Student: The target is a DUF2695 domain-containing protein from Bacteroidota: MPPKEEKQQRRQLHKERAQKDKMEFLRNLPLAQQTITDLFDNLDSELEFNGCEHDYTLTDRFLALQEIKLTDQMIEWFQDNGGYCDCEILWNIEEKFE

The starting antibody Fv, numbered sequentially along each chain, is: VH: QVQLVQSGAEVKKPGSSVKVSCKASGGTFSSNPVSWVRQAPGQGLEWMGWIRARTGRTNYAQKFQGRVIITADESSNTAYMELNSLKSEDTAVYYCAKDPGTSGTKPGGDLSQVLVIWGQGTMVTVSS VL: DIVLTQTPLSLPVSLGDQASISCRSSQSIVHSGGNIYFHWYLQKPGQSPKLLIYKVSNRLSGVPDRFSGSGSGTDFTLKISRVEAEDLGVYFCSQLHGRYRWTFGAGTKLELK

Here is the predicted structure of the unmutated complex.
């Protein structure tokens, strides 16, 4: 196989893998996707004024206003995706939805 | 992959304003912020603020609060930094910088919230 | 804001020397999951800063293994085991914590004796 065609084949395989990974990620959300994206917008605003306590205080507050309890399953999902506190949820997880 | 290309050097008089542009090429701005950092000749690095291009939300260093305005045009992948009421001590190279996002890191690493991608810098000279 | 105090400000060396640069933060910058967003940059004359070490101890791809970073919540160190000519320049530490505000150390100029 010529080197140029081999590179094109590798690019196509990476693209297909990335699409599959994103579909699986979105299928396994612990909350409705809109609730999660609303959380990002809320954190963006609240962190400017309140800062981060390096815990889930702002996330818990937001979810409580939606009548949703912050569960251990949700916390595990945040941590699996790099979110160990309010600021990290925004910093490390929001980009996965793009 | 993403490259940041800045506008050209400028010479300004005290009391005026400058607006520096920073265009992303080879990709788009992500949800993560674009930062502006300046460096006076022979001096250290000084973070000025950032913007999230998607939302337009900004965060400014206290030193620049009230003098700096950072904006973005998501459709053109361009961020802007405007510094008002210029003084001679504002003579500096102004950089834009951002992280590559989690998907842009090497295997086993996480470069989220690390200023890895830097523009070439824009020299702004403020002289009477 | 968090202040990073970098020492020394100037570090004269001979090629082949071991070099050590310290950076101390005014408060702990450790996040609840153990992440520390503390980084080292090298800037050569006329160039943009270039990342060397991210999150305390991780070398960016392509950075020689003679560079190593270490540290705890307030005290951080960059070491160069054998200084080469290409290592000369100004080293900056940086951090991101709290209200999403970057700060930098004042810089350490690594230069020939």
């Amino acid at each position: 196989m010529p080197p140029k065609e081999e590179k094109q084949q590798r690019r196509q395989l990476h693209k297909e893998r990335a699409q599959k990974d994103k579909m699986e990620f979105l299928r396994n959300l612990p909350l409705a996707q809109q609730t999660i994206t609303d959380l990002f917008d809320n954190l963006d605003s609240e962190l400017e004024f309140n800062g981060c306590e390096h815990d889930y205080t702002l996330t818990d507050r937001f979810l409580a206003l939606q009548e949703i309890k912050l569960t251990d399953q949700m916390i595990e999902w945040f941590q699996d995706n790099g979110g160990y506190c309010d600021c990290e949820i925004l910093w490390n997880i929001e980009e996965k939805f793009e | 992959q993403v490259q940041l290309v800045q506008s050209g050097a400028e010479v300004k008089k005290p009391g005026s304003s400058v607006k520096v542009s920073c265009k992303a090429s080879g990709g788009t701005f992500s949800s993560n912020p674009v930062s502006w950092v300046r460096q006076a000749p022979g001096q250290g690095l000084e973070w000025m603020g950032w913007i999230r291009a998607r939302t337009g939300r900004t965060n400014y260093a206290q030193k620049f609060q009230g003098r700096v305005i950072i904006t973005a045009d998501e459709s053109s992948n361009t961020a802007y930094m405007e510094l008002n009421s210029l003084k001679s001590e504002d003579t500096a190279v102004y950089y834009c910088a951002k992280d590559p996002g989690t998907s842009g890191t090497k295997p086993g690493g996480d470069l989220s919230q690390v200023l890895v991608i830097w523009g070439q810098g824009t020299m702004v000279t403020v002289s009477s | 804001d968090i202040v990073l105090t970098q020492t020394p400000l100037s570090l004269p060396v001979s090629l082949g020397d071991q070099a050590s640069i310290s950076c101390r933060s005014s408060q702990s910058i450790v996040h609840s999951g153990g992440n520390i967003y503390f980084h080292w940059y090298l800037q050569k004359p006329g160039q943009s800063p270039k990342l060397l070490i991210y999150k305390v101890s991780n070398r960016l791809s392509g950075v020689p293994d003679r560079f190593s970073g270490s540290g705890s919540g307030t005290d951080f160190t960059l070491k160069i085991s054998r200084v080469e000519a290409e290592d000369l320049g100004v080293y900056f530490c940086s951090q991101l914590h709290g209200r999403y505000r970057w700060t930098f150390g004042a810089g350490t100029k690594l230069e020939l004796k």

Tutor: Every structure and effect on binding here is a computed prediction, presumably a reasonable guess, but not a measurement.

Student: The first trial is VH N32G, in CDR-H1. Is the variant predicted to be a stronger binder than the start, or a weaker one?

Tutor: A stronger one, so it becomes the reference, the design to build on and compare against. The asparagine hydrogen-bonds to target E95, whereas glycine bonds through its backbone to target E98. The pose shifts: VH S31 loses its contacts with target E94 and E98, while VH R52 gains a salt bridge to that E98 and VH R54 rests against it. Removing the side chain may let these arginines settle against the acidic helix.

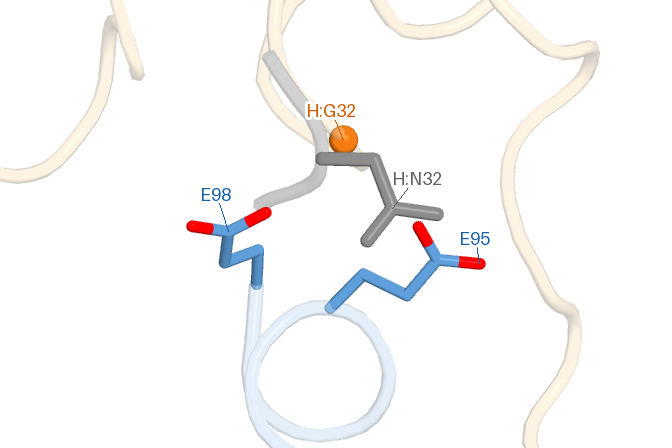
VH N32G is shown near target E95 and E98, with the old side chain gray, the new residue orange and target residues blue. In every panel, a dashed line is a polar contact in that particular model; a bond that most other predictions lack is treated as absent in the text.

Student: Hypothetically, would VH G32K together with VL Y37W, in CDR-L1, make binding worse or better?

Tutor: Far worse, by the prediction. In the reference, VH G32 bonds to target E98, and VL Y37 hydrogen-bonds to target E88 and N92 while lying against W91. The variant has no reliable pose, so its contacts are unknown, and neither edit can be blamed alone.

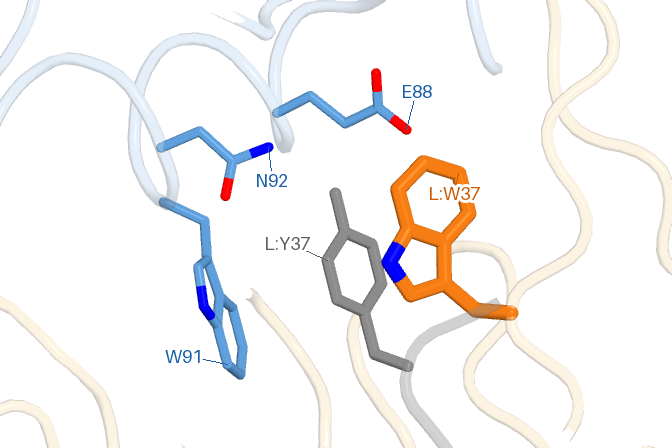
VL Y37W is shown with target E88, W91 and N92.

Student: With VL R99K, in CDR-L3, does the binder still hold onto the target as well as before?

Tutor: Yes, it is expected to hold about as well, and the reference stays. Both residues lie against target E48 and hydrogen-bond to its backbone, so either long, positive side chain seems to serve.

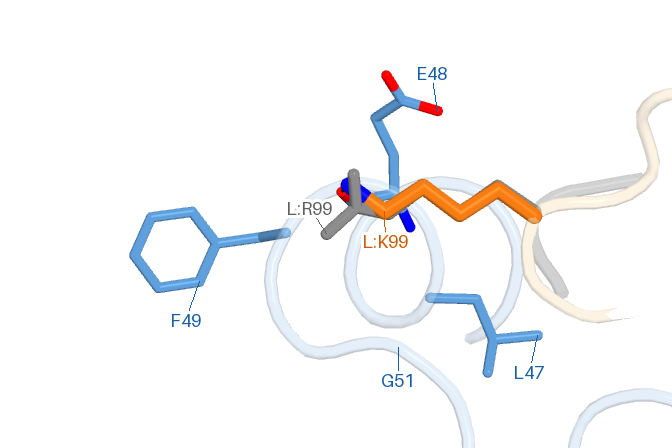
VL R99K is shown with target L47, E48, F49 and G51.

Student: Which better describes the variant with VL S32V and VL Y37R, both in CDR-L1: stronger than the reference, or weaker?

Tutor: A weaker binder, as modelled. Serine sits against target Y84, which valine only grazes. Arginine gives up the tyrosine's bonds to target E88 and N92 and its contact with W91, and merely brushes E88 and nearby residues despite its complementary charge. The pose shifts, and VH R52 loses its salt bridge to target E94. Losing the tyrosine is a plausible cause, but the edits are not separated.

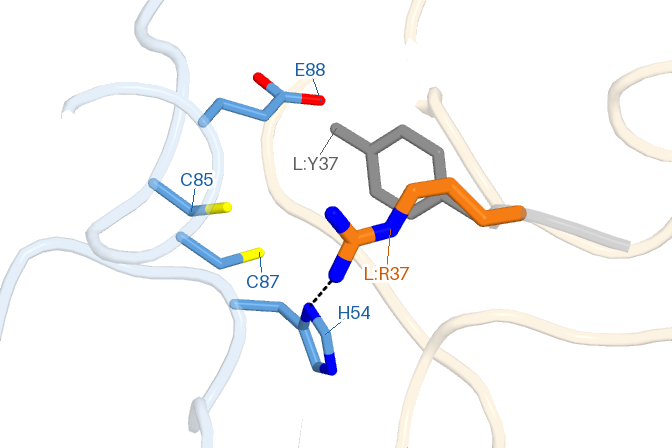
VL Y37R is shown with target H54, C85, C87 and E88.

Student: Would VH G32Y alone make binding worse or better?

Tutor: Far worse, in the prediction. Glycine bonds through its backbone to target E98, but with tyrosine no dependable pose emerges. A bulky ring probably cannot fit where this loop approaches the helix.

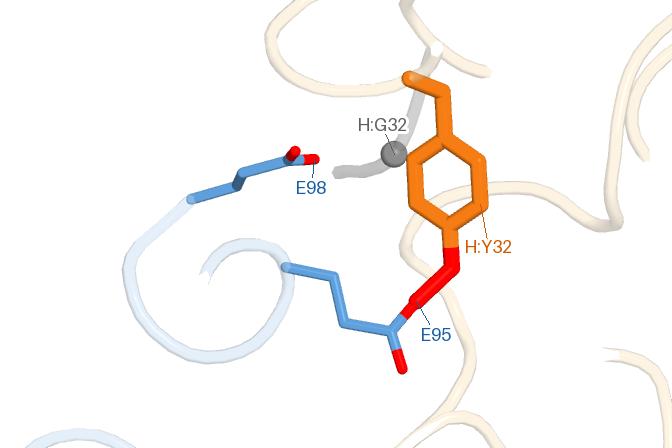
VH G32Y is shown with target E95 and E98.

Student: Does the VH R57V variant, edited in CDR-H2, hold on as well as the reference?

Tutor: No, it is predicted to hold on less well. Arginine forms salt bridges with target D41, D44 and E94. Valine still touches target D44 but cannot pair with these acids, which likely explains the loss.

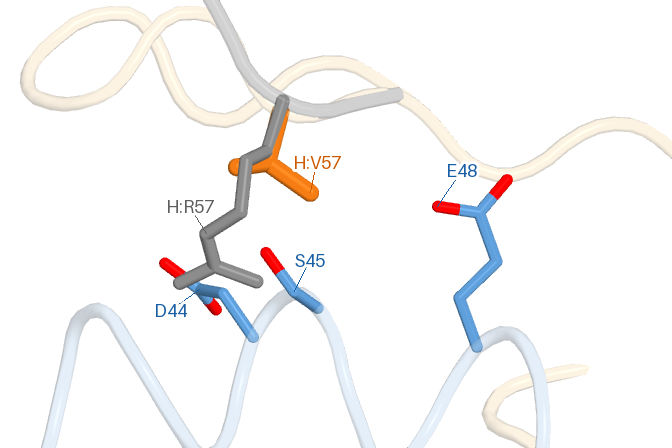
VH R57V is shown with target D44, S45 and E48.

Student: Do VH T102S, in CDR-H3, and VL S32G together give a stronger binder or a weaker one?

Tutor: A stronger one, as computed, and both edits enter the reference. VH T102 lies against target E95 and bonds to its backbone; serine bonds to E95 itself and also reaches target K96. At VL 32, glycine trades the serine's packing against target Y84 for glancing contacts with H54, Y84, C85 and E88. Smaller residues may ease the fit, though this trial cannot divide the credit.

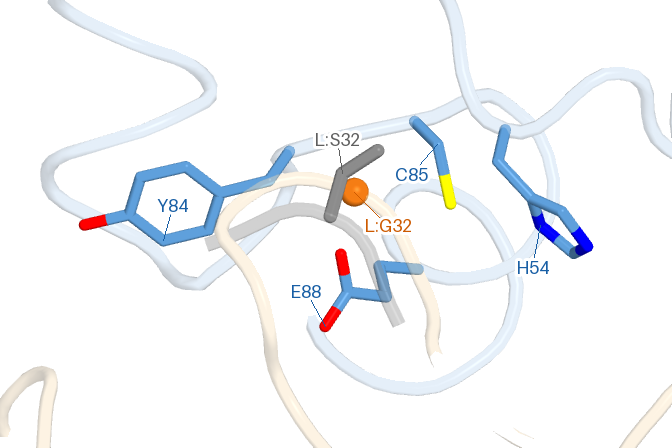
VL S32G is shown with target H54, Y84, C85 and E88.

Student: Hypothetically, would VH P107I, in CDR-H3, make binding worse or better?

Tutor: Neither, according to the prediction, so the reference keeps proline. Proline has no lasting contact with the target, and isoleucine only skims target D80, N81 and K96. The position appears peripheral.

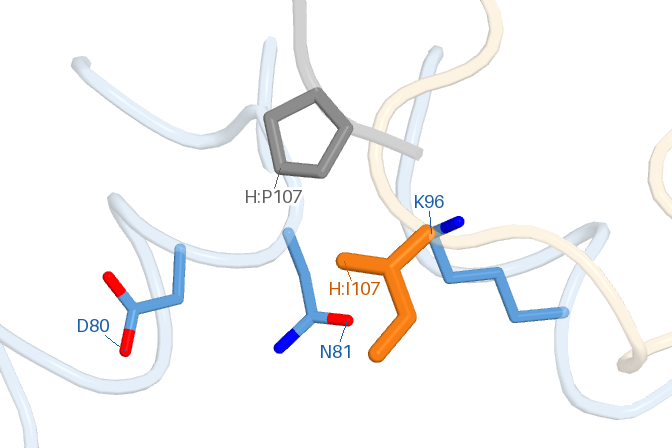
VH P107I is shown with target D80, N81 and K96.

Student: With VL H31V, in CDR-L1, does the binder still hold on as well?

Tutor: Yes, and it is predicted to hold even better, making this the new reference. Histidine nestles against target H54, C87 and W91; valine keeps those contacts and adds target E88. Next door, the VL G32 backbone gains a hydrogen bond to that same glutamate. A compact hydrophobic side chain seems to suit this patch and let the loop sit closer.

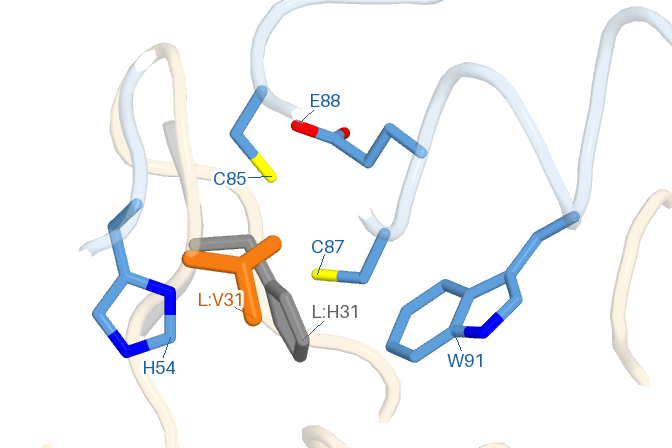
VL H31V is shown with target H54, C85, C87, E88 and W91.

Student: Which describes VL Y37W on its own: a stronger binder or a weaker one?

Tutor: A far weaker one, as predicted. Tyrosine bonds to target E88 and N92 and lies against E88 and W91, while tryptophan leaves no trustworthy pose. It is larger and lacks the hydroxyl, and either difference could matter. This edit might have sufficed to spoil the earlier pairing, though that does not clear VH G32K.

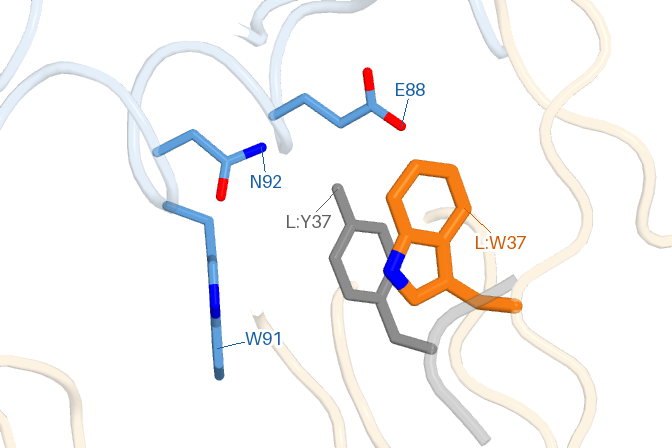
VL Y37W is shown with target E88, W91 and N92.

Student: Would VL V30Y, also in CDR-L1, make binding worse or better?

Tutor: Worse, as modelled. Both residues only graze target H54, so their own contacts do not explain it. Nearby, VL V31 loses contact with target C87 and VL G32 loses its bond to target E88, suggesting that the larger residue disturbs the loop.

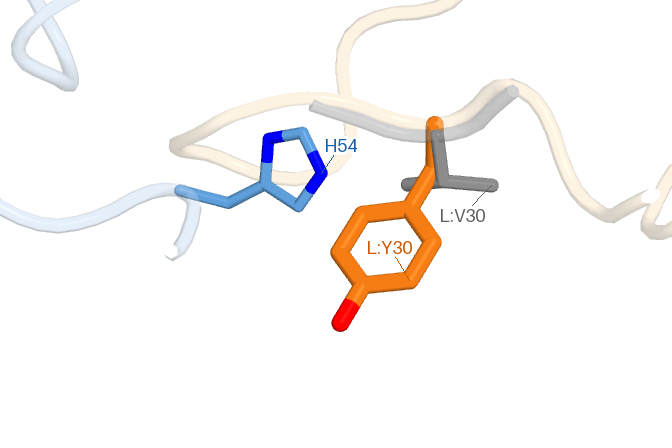
VL V30Y is shown with target H54.

Student: Does the VH R57H variant hold onto the target as well as before?

Tutor: No, its predicted hold is far weaker. Histidine touches and hydrogen-bonds to target D44, but the arginine's salt bridges to target D41, D44 and E94 are gone. As with valine, a shorter, largely uncharged residue seems unable to serve this acidic cluster.

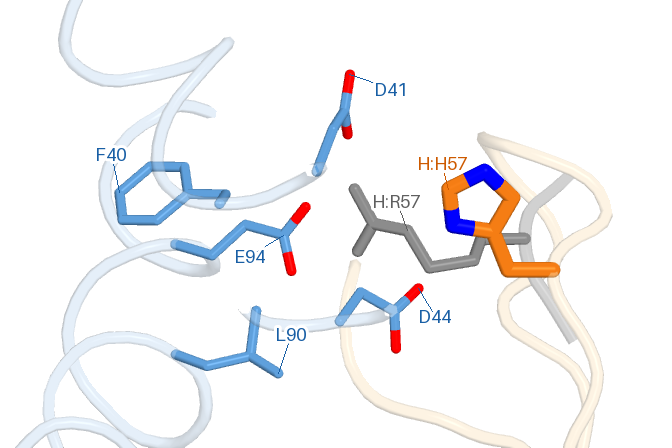
VH R57H is shown with target F40, D41, D44, L90 and E94.

Student: VL G32S restores the starting serine. Is that a stronger binder than the reference, or a weaker one?

Tutor: A much weaker one, in the prediction. Serine lies against target H54, Y84 and C85 and bonds to the Y84 backbone, yet the glycine's backbone bond to target E88 disappears. So do the bonds from VH R52, S102 and Q113 to target L90, E95 and N92, respectively. The added local contacts may cost the wider fit. This isolates a benefit of glycine, at least alongside VL V31.

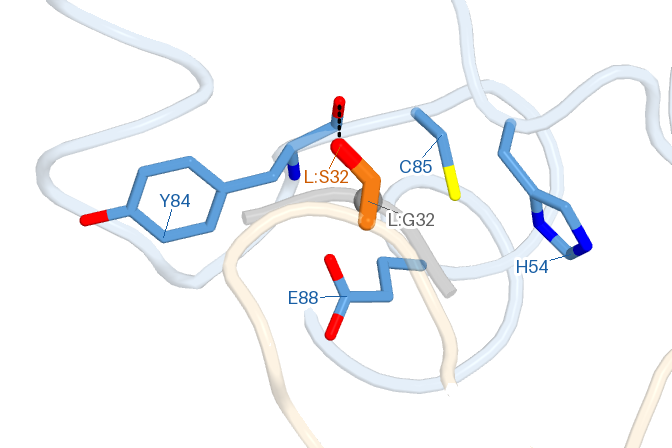
VL G32S is shown with target H54, Y84, C85 and E88.

Student: Hypothetically, would VH R54D, in CDR-H2, make binding worse or better?

Tutor: Far worse, as computed. Arginine rests against target E98. Aspartate does too, but puts a negative charge beside that glutamate, so repulsion is the likely cause.

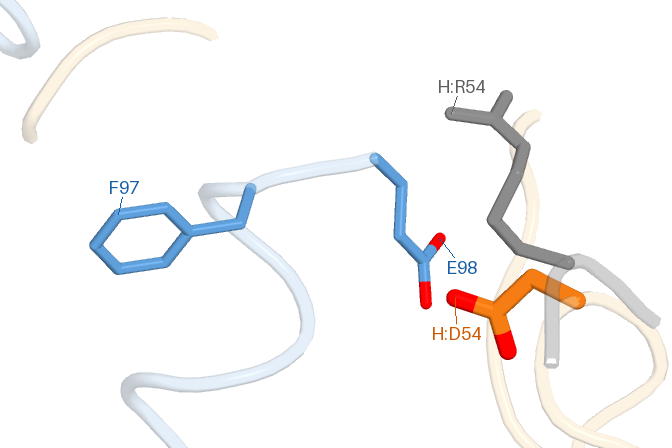
VH R54D is shown with target F97 and E98.

Student: With VH W50H and VH R52K, both in CDR-H2, does the binder hold on as well?

Tutor: No, it is expected to hold less well. Tryptophan only brushes target D44, and histidine makes no consistent contact. Lysine keeps the arginine's bond to the target L90 backbone and its salt bridge to E94, but loses the bridge to E98 and the packing against both glutamates. Arginine's broader charged group may span them better, although the two edits are not tested apart.

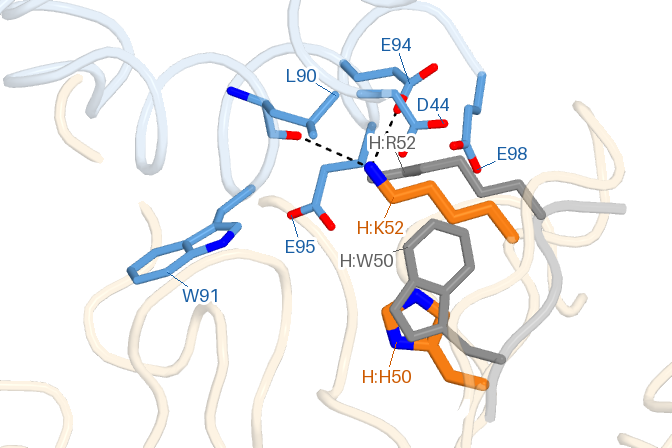
VH R52K and VH W50H are shown with target D44, L90, E94 and E98.

Student: Does VL G32N give a stronger binder or a weaker one?

Tutor: A far weaker one, by the prediction. In place of the glycine's bond to target E88, asparagine bonds to the backbones of target H54 and Y84 and leans on Y84. VL V31 loses contact with target C87, and VH R52 loses its bond to target L90. As with serine, a side chain here seems to unseat other contacts.

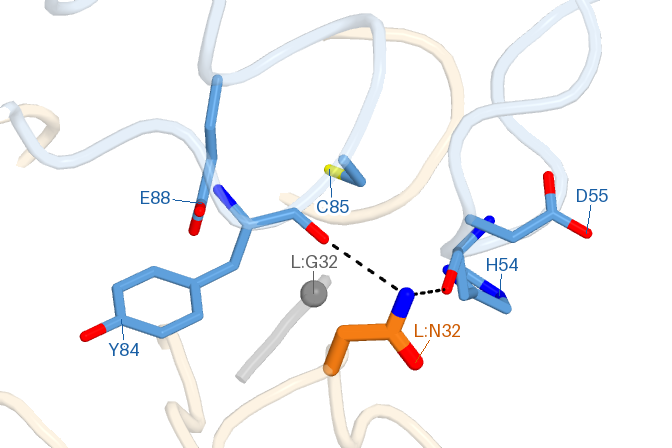
VL G32N is shown with target H54, D55, Y84, C85 and E88.

Student: Which design comes out best overall?

Tutor: The one carrying VH N32G, VH T102S, VL H31V and VL S32G. It is predicted to bind far better than the start, with a confidently modelled interface. Its sequence is: VH: QVQLVQSGAEVKKPGSSVKVSCKASGGTFSSGPVSWVRQAPGQGLEWMGWIRARTGRTNYAQKFQGRVIITADESSNTAYMELNSLKSEDTAVYYCAKDPGSSGTKPGGDLSQVLVIWGQGTMVTVSS VL: DIVLTQTPLSLPVSLGDQASISCRSSQSIVVGGGNIYFHWYLQKPGQSPKLLIYKVSNRLSGVPDRFSGSGSGTDFTLKISRVEAEDLGVYFCSQLHGRYRWTFGAGTKLELK

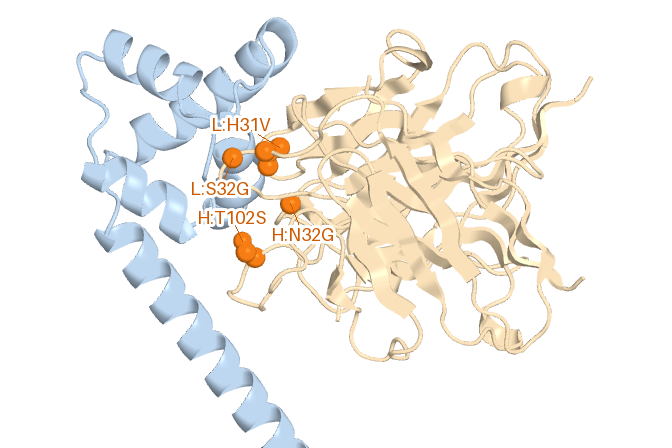
The final complex is shown with the target pale blue, the binder pale orange and side chains that differ from the start as orange spheres.

Student: What does this target want from a binder?

Tutor: The predictions favor long, positive side chains facing target D41, D44, E94 and E98. That means arginine at VH 57 and VH 54, and probably at VH 52. Around target E88, W91 and N92, they favor tyrosine at VL 37, which offers both a ring and a hydroxyl, and a compact valine at VL 31. VH Q113, VL L96 and VL Y100 also surround target W91, though no trial tests them.

Glycine is favored at VH 32 and VL 32, where the backbone itself bonds to target E98 and E88, respectively. Serine at VH 102 is carried along without separate evidence of benefit, while VL 99 tolerates lysine and VH 107 tolerates isoleucine.

The predictions argue against a negative charge at VH 54, losing the charge at VH 57, tryptophan at VL 37, and added bulk at VL 30 or either glycine, even when a new side chain makes more contacts of its own.